# Designing a minibinder for a YbhB/YbcL family protein

A tryptophan stands out at this site on a YbhB/YbcL family Raf kinase inhibitor-like protein: it sits on a strand, while the residues around it belong to loops. All structures here are modelled, so read every effect on binding as a prediction rather than a measurement.

Target sequence: MRRLVLVSAGLLSVLVAQGAEMDLNSQAFRPGGMIPAKYTCDGADISPPLTLPDPPAGTKSFALIMDDPDAPVGTWVHWVIWNIPATTRALEENIPKTASLPNGARQGTNDFKRIGYGGPCPPSGTHRYFFKLYALDTTLNLPPETTKSVLEDTMRGHILVQADLIGKYTR

Starting binder, 74 residues: EEEEEELEEELEELIEYMEAFLKSMMEMLERMSPEERERNEPRIRRRMEQYIIMMAGMFAKLMKKVRRRRRRRR

The binder's helix 1 lies against target Pro72 and Pro123. Helix 2 runs past target Cys41, Phe112, Trp76 and Val73. Each round mutates the current lead, initially the starting binder.

## Round 1: Ala20→Val, Leu62→Val

What does valine do in each helix?

Result: The variant is far inferior by the score. Binder Ala20 rests on target Pro123 and Leu62 on target Val73, but the variant has no reliable pose. Valine's branching suits helices poorly, which may matter at either position.

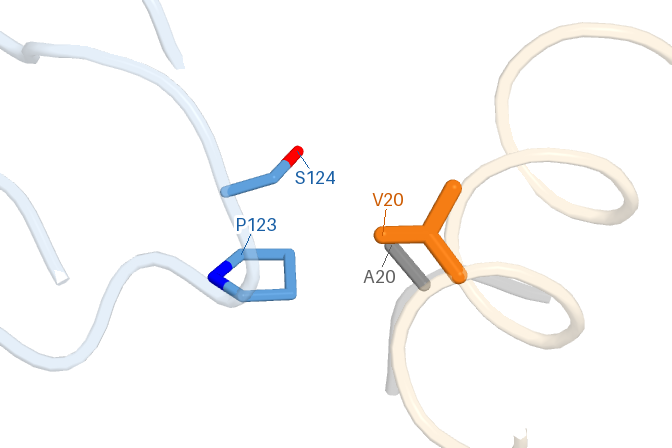
Ala20→Val near target Pro123 and Ser124, with the old side chain gray, the new one orange and target residues blue. Each close-up shows one of several predicted models, with close polar atoms joined by dashes; the text goes by what most predictions agree on, which may be fewer bonds.

## Round 2: Ile53→Phe

How does a ring fare at this helix 2 position?

Result: The modelled interaction gets much weaker. Binder Ile53 lies against target Phe112, and with phenylalanine the complex becomes uncertain. The ring may be too bulky here.

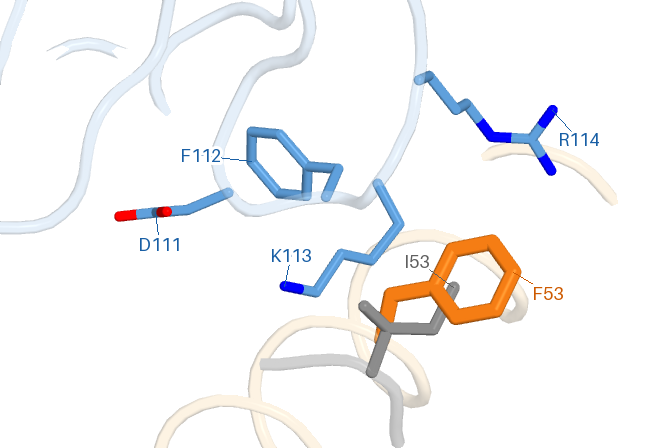
Ile53→Phe beside target Asp111, Phe112, Lys113 and Arg114.

## Round 3: Leu14→Asp, Lys65→His

What follows from changing both helices near target Val73?

Result: The pair is predicted to diminish binding sharply. Binder Leu14 grazes target Pro72 and Val73, while Lys65 hydrogen-bonds to Val73's backbone. With no dependable new pose, either a charge near nonpolar groups or histidine's shorter reach could be responsible.

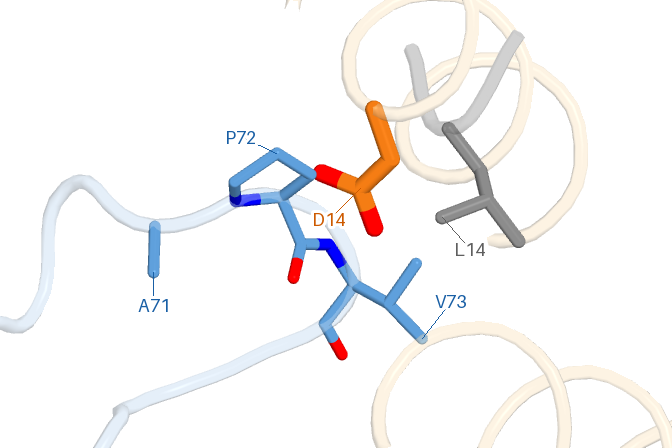
Leu14→Asp overlaid on the earlier pose, near target Ala71, Pro72 and Val73.

## Round 4: Ser24→Asn, Arg47→Lys, Glu49→Gln

What is the effect of exchanging these polar residues?

Result: By the score, this design is greatly inferior. Binder Ser24 hydrogen-bonds to target Arg171, and Glu49 has no steady partner. Binder Arg47 bonds to target Cys41's backbone and forms a salt bridge with Asp42. Lysine may struggle to do both, but the variant's placement is uncertain and no mutation is isolated.

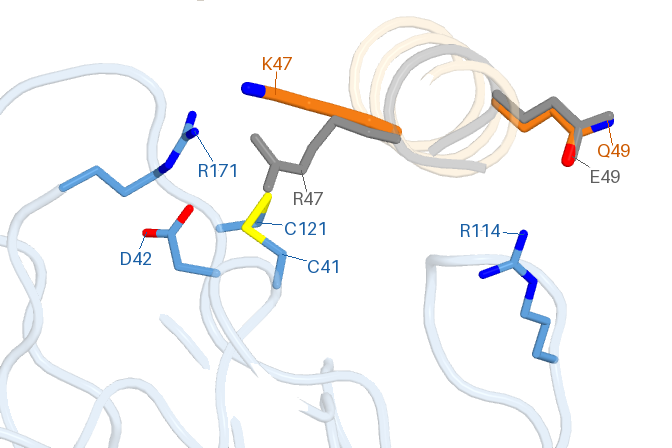
Arg47→Lys and Glu49→Gln on the earlier pose, with target Cys41, Asp42, Arg114, Cys121 and Arg171.

## Round 5: Phe21→Asp

How does an acid compare with a ring on helix 1?

Result: Predicted binding diminishes greatly. Binder Phe21 covers target Pro123, whereas the aspartate variant finds no convincing pose. A short, charged side chain probably makes a poor partner for proline's nonpolar ring.

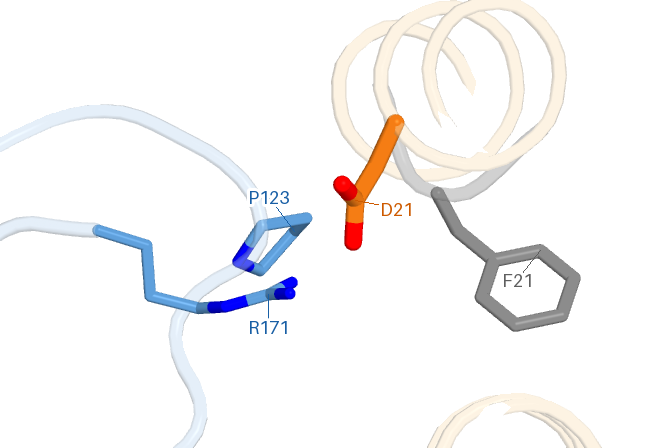
Phe21→Asp on the earlier pose, near target Pro123 and Arg171.

## Round 6: Ser24→His

What does histidine do in place of this serine?

Result: The score is essentially unchanged, and the current lead stays. Binder Ser24's hydrogen bond to target Arg171 gives way to packing against the same residue, apparently an even trade.

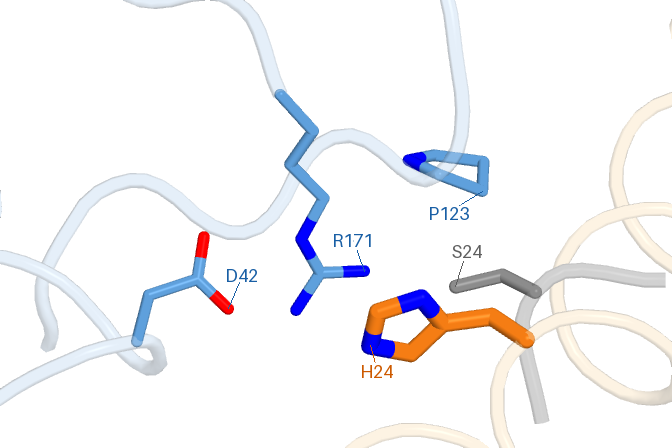
Ser24→His with target Asp42, Pro123 and Arg171.

## Round 7: Glu13→Arg

What happens when this helix 1 charge is reversed?

Result: The modelled interaction holds about level, so the mutation is not kept. Binder Glu13 leans on target Pro72. Arginine only brushes it, while binder Leu14 settles against target Val73. The sign of the charge seems to matter little.

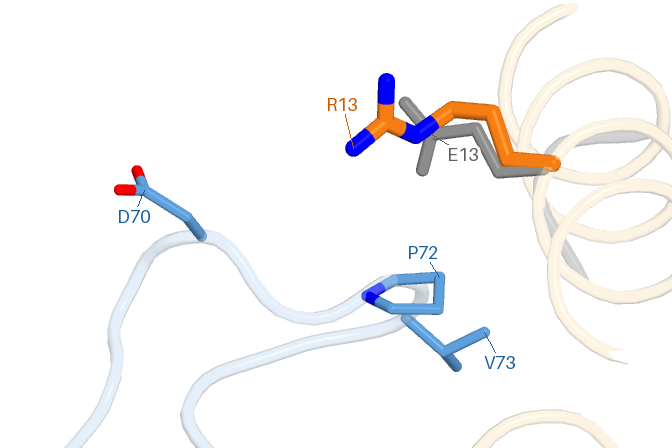
Glu13→Arg near target Asp70, Pro72 and Val73.

## Round 8: Ile53→Tyr

How does tyrosine fare here?

Result: The modelled interaction becomes far weaker. Binder Ile53's contact with target Phe112 gives way to an unresolved pose. Together with round 2, this suggests too little room for an aromatic ring.

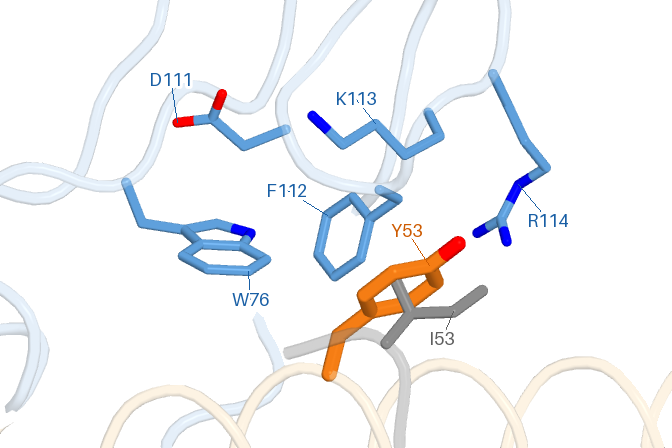
Ile53→Tyr among target Trp76, Asp111, Phe112, Lys113 and Arg114.

## Round 9: Arg46→Phe

What does a ring do at this point on helix 2?

Result: The mutation is predicted to boost binding, and the variant becomes the current lead. Binder Arg46 has no lasting target contact, but phenylalanine packs against target Cys41 and Asp45. Binder Gln50 also gains a hydrogen bond to target Arg114. The added contact surface may help, as may removing a positive charge near Arg114.

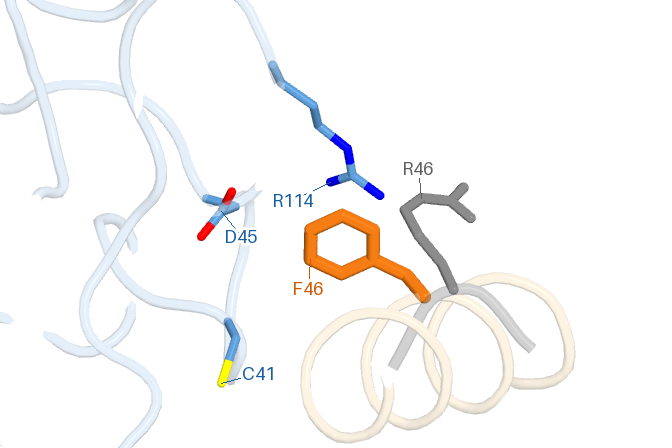
Arg46→Phe with target Cys41, Asp45 and Arg114.

## Round 10: Met54→Gln

How does a polar side chain of similar length compare?

Result: It is far inferior by the score. Binder Met54 nestles against target Trp76 and Phe112, and glutamine yields no trustworthy pose. Burying an amide against these rings probably sacrifices its hydrogen bonds to water without replacing them.

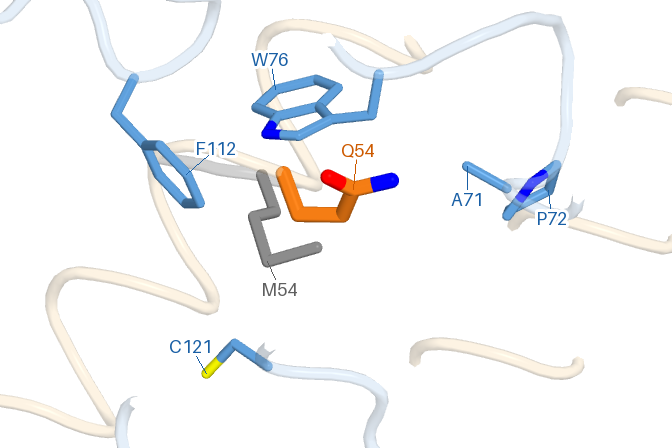
Met54→Gln on the earlier pose, with target Ala71, Pro72, Trp76, Phe112 and Cys121.

## Round 11: Glu13→Ala, Phe21→Ile, Met58→Gln

What do these changes across both helices do together?

Result: The modelled interaction gets stronger, and all three carry forward. Binder Ala13 and Ile21 keep the contacts with target Pro72 and Pro123, respectively. Met58 lies on target Pro72 and Trp76, whereas Gln58 packs on Pro72 and Val73 and hydrogen-bonds to the backbone of Val73 and Gly74.

Binder Glu10 and Lys61 also reach target Val73, and Ile53 reaches Trp76, while Phe46 leaves Cys41. The backbone bonds are a plausible benefit, though no single mutation can take the credit.

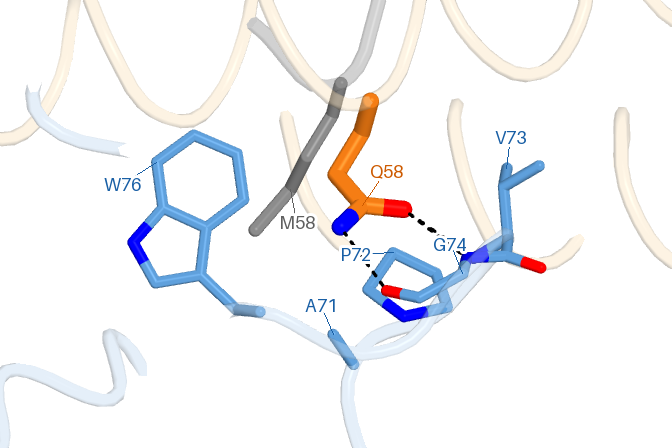
Met58→Gln beside target Ala71, Pro72, Val73, Gly74 and Trp76.

## Round 12: Gln50→Leu

What comes of replacing this helix 2 amide with a hydrocarbon?

Result: The variant is superior by the score and takes over as the current lead. Binder Leu50 keeps glutamine's contact with target Phe112 but gives up its hydrogen bond to Arg114, which now forms a salt bridge with binder Glu49. This arrangement plausibly gives both the ring and the charge a better-matched partner.

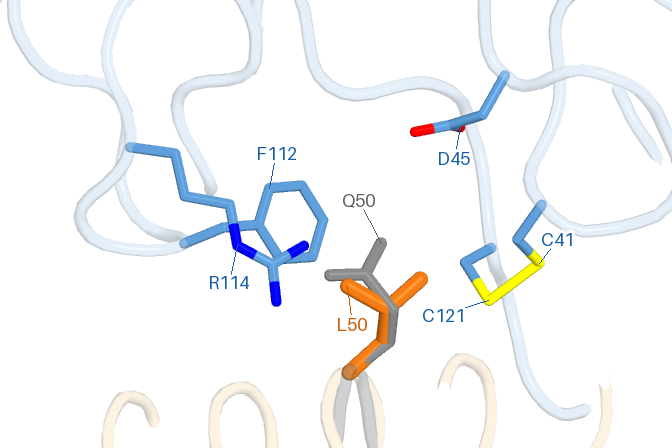
Gln50→Leu with target Cys41, Asp45, Phe112, Arg114 and Cys121.

## Round 13: Glu10→Asn, Leu14→Asn, Ile21→Leu

How does helix 1 respond to this combination?

Result: Together they are predicted to diminish binding severely. Binder Glu10 touches target Val73, Leu14 skims Pro72 and Val73, and Ile21 meets Pro123. The variant cannot be placed reliably. Asparagine may destabilize the helix, but leucine's contribution remains unknown.

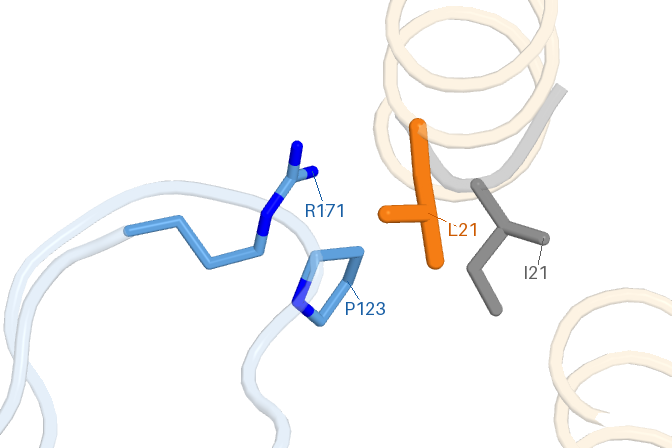
Ile21→Leu on the earlier pose, near target Pro123 and Arg171.

## Round 14: Phe46→Tyr, Glu49→Asp, Met54→Asn

How does helix 2 respond to this set?

Result: The modelled interaction turns much weaker. In the current lead, binder Phe46 rests on target Asp45 and Arg114, Glu49 pairs with Arg114, and Met54 contacts Trp76, Phe112 and Cys121. No credible pose emerges for the variant. Round 10 makes a polar residue at 54 the likeliest cause, though the others may contribute.

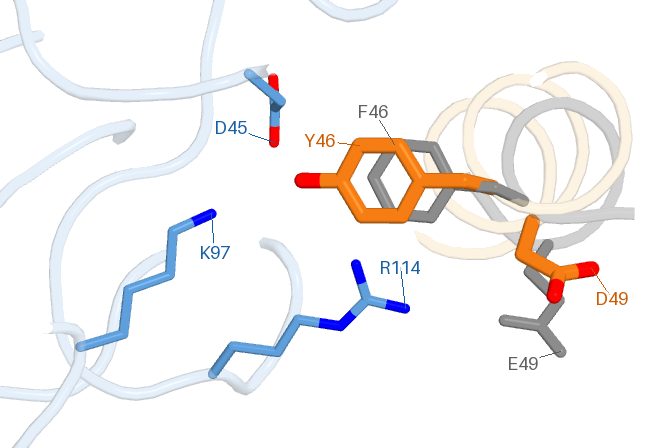
Phe46→Tyr and Glu49→Asp on the earlier pose, with target Asp45, Lys97 and Arg114.

## Round 15: Met48→Arg, Ile53→Ala

What happens with a new charge and a smaller side chain on helix 2?

Result: Predicted binding gets a boost, and both mutations are kept. Neither residue at binder position 48 contacts the target steadily. Binder Ala53 still touches target Phe112 but loses isoleucine's contact with Trp76. A small residue fits the crowding inferred earlier, yet the contacts neither explain the gain nor separate the mutations.

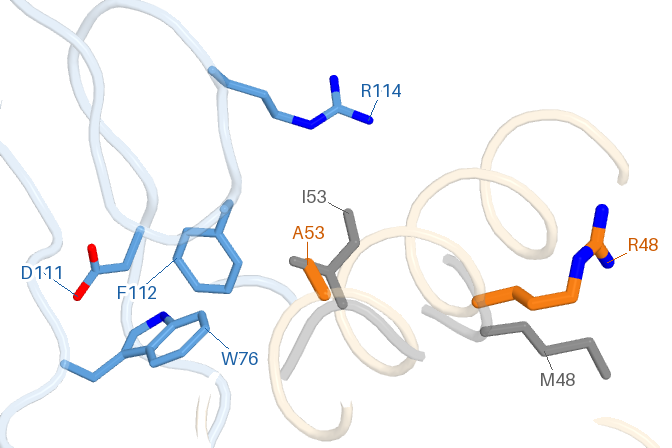
Met48→Arg and Ile53→Ala with target Trp76, Asp111, Phe112 and Arg114.

## The final design

The round 15 design is the best overall, far superior to the start by the score and with a confidently modelled interface. It carries Glu13→Ala, Phe21→Ile, Arg46→Phe, Met48→Arg, Gln50→Leu, Ile53→Ala and Met58→Gln.

Final sequence: EEEEEELEEELEALIEYMEAILKSMMEMLERMSPEERERNEPRIRFRRELYIAMMAGQFAKLMKKVRRRRRRRR

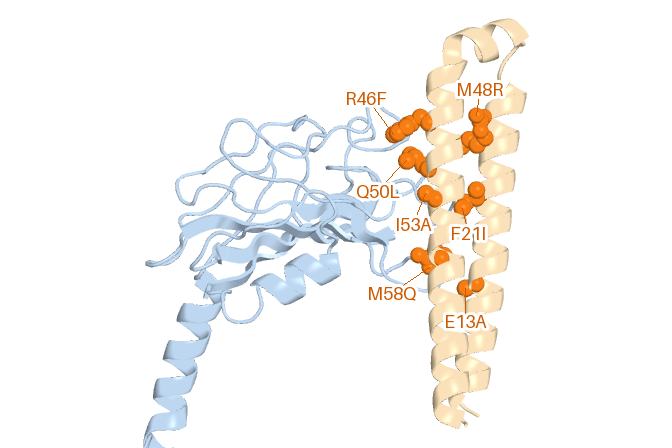
The final complex, with the target pale blue, the binder pale orange and side chains that differ from the start as orange spheres.

## What this target wants from a binder

The predictions favor a nonpolar center: binder Met54 against target Trp76, Phe112 and Cys121, with Leu50 and a compact residue at 53 beside Phe112. On helix 1, the favored design covers target Pro123 with Tyr17, Ala20 and a hydrophobic residue at 21.

Around this center, the models favor binder Phe46 against target Asp45 and Arg114, and polar side chains with specific partners. Binder Arg47 pairs with target Asp42, Glu49 with Arg114, Tyr51 with Arg171 and Lys61 with Asp111. Binder Gln58, Lys61 and Lys65 hydrogen-bond to the target backbone from Val73 to Thr75. Most of these roles are not tested singly.

The predictions argue most clearly against aromatic rings at binder position 53, a polar amide at 54 and aspartate at 21.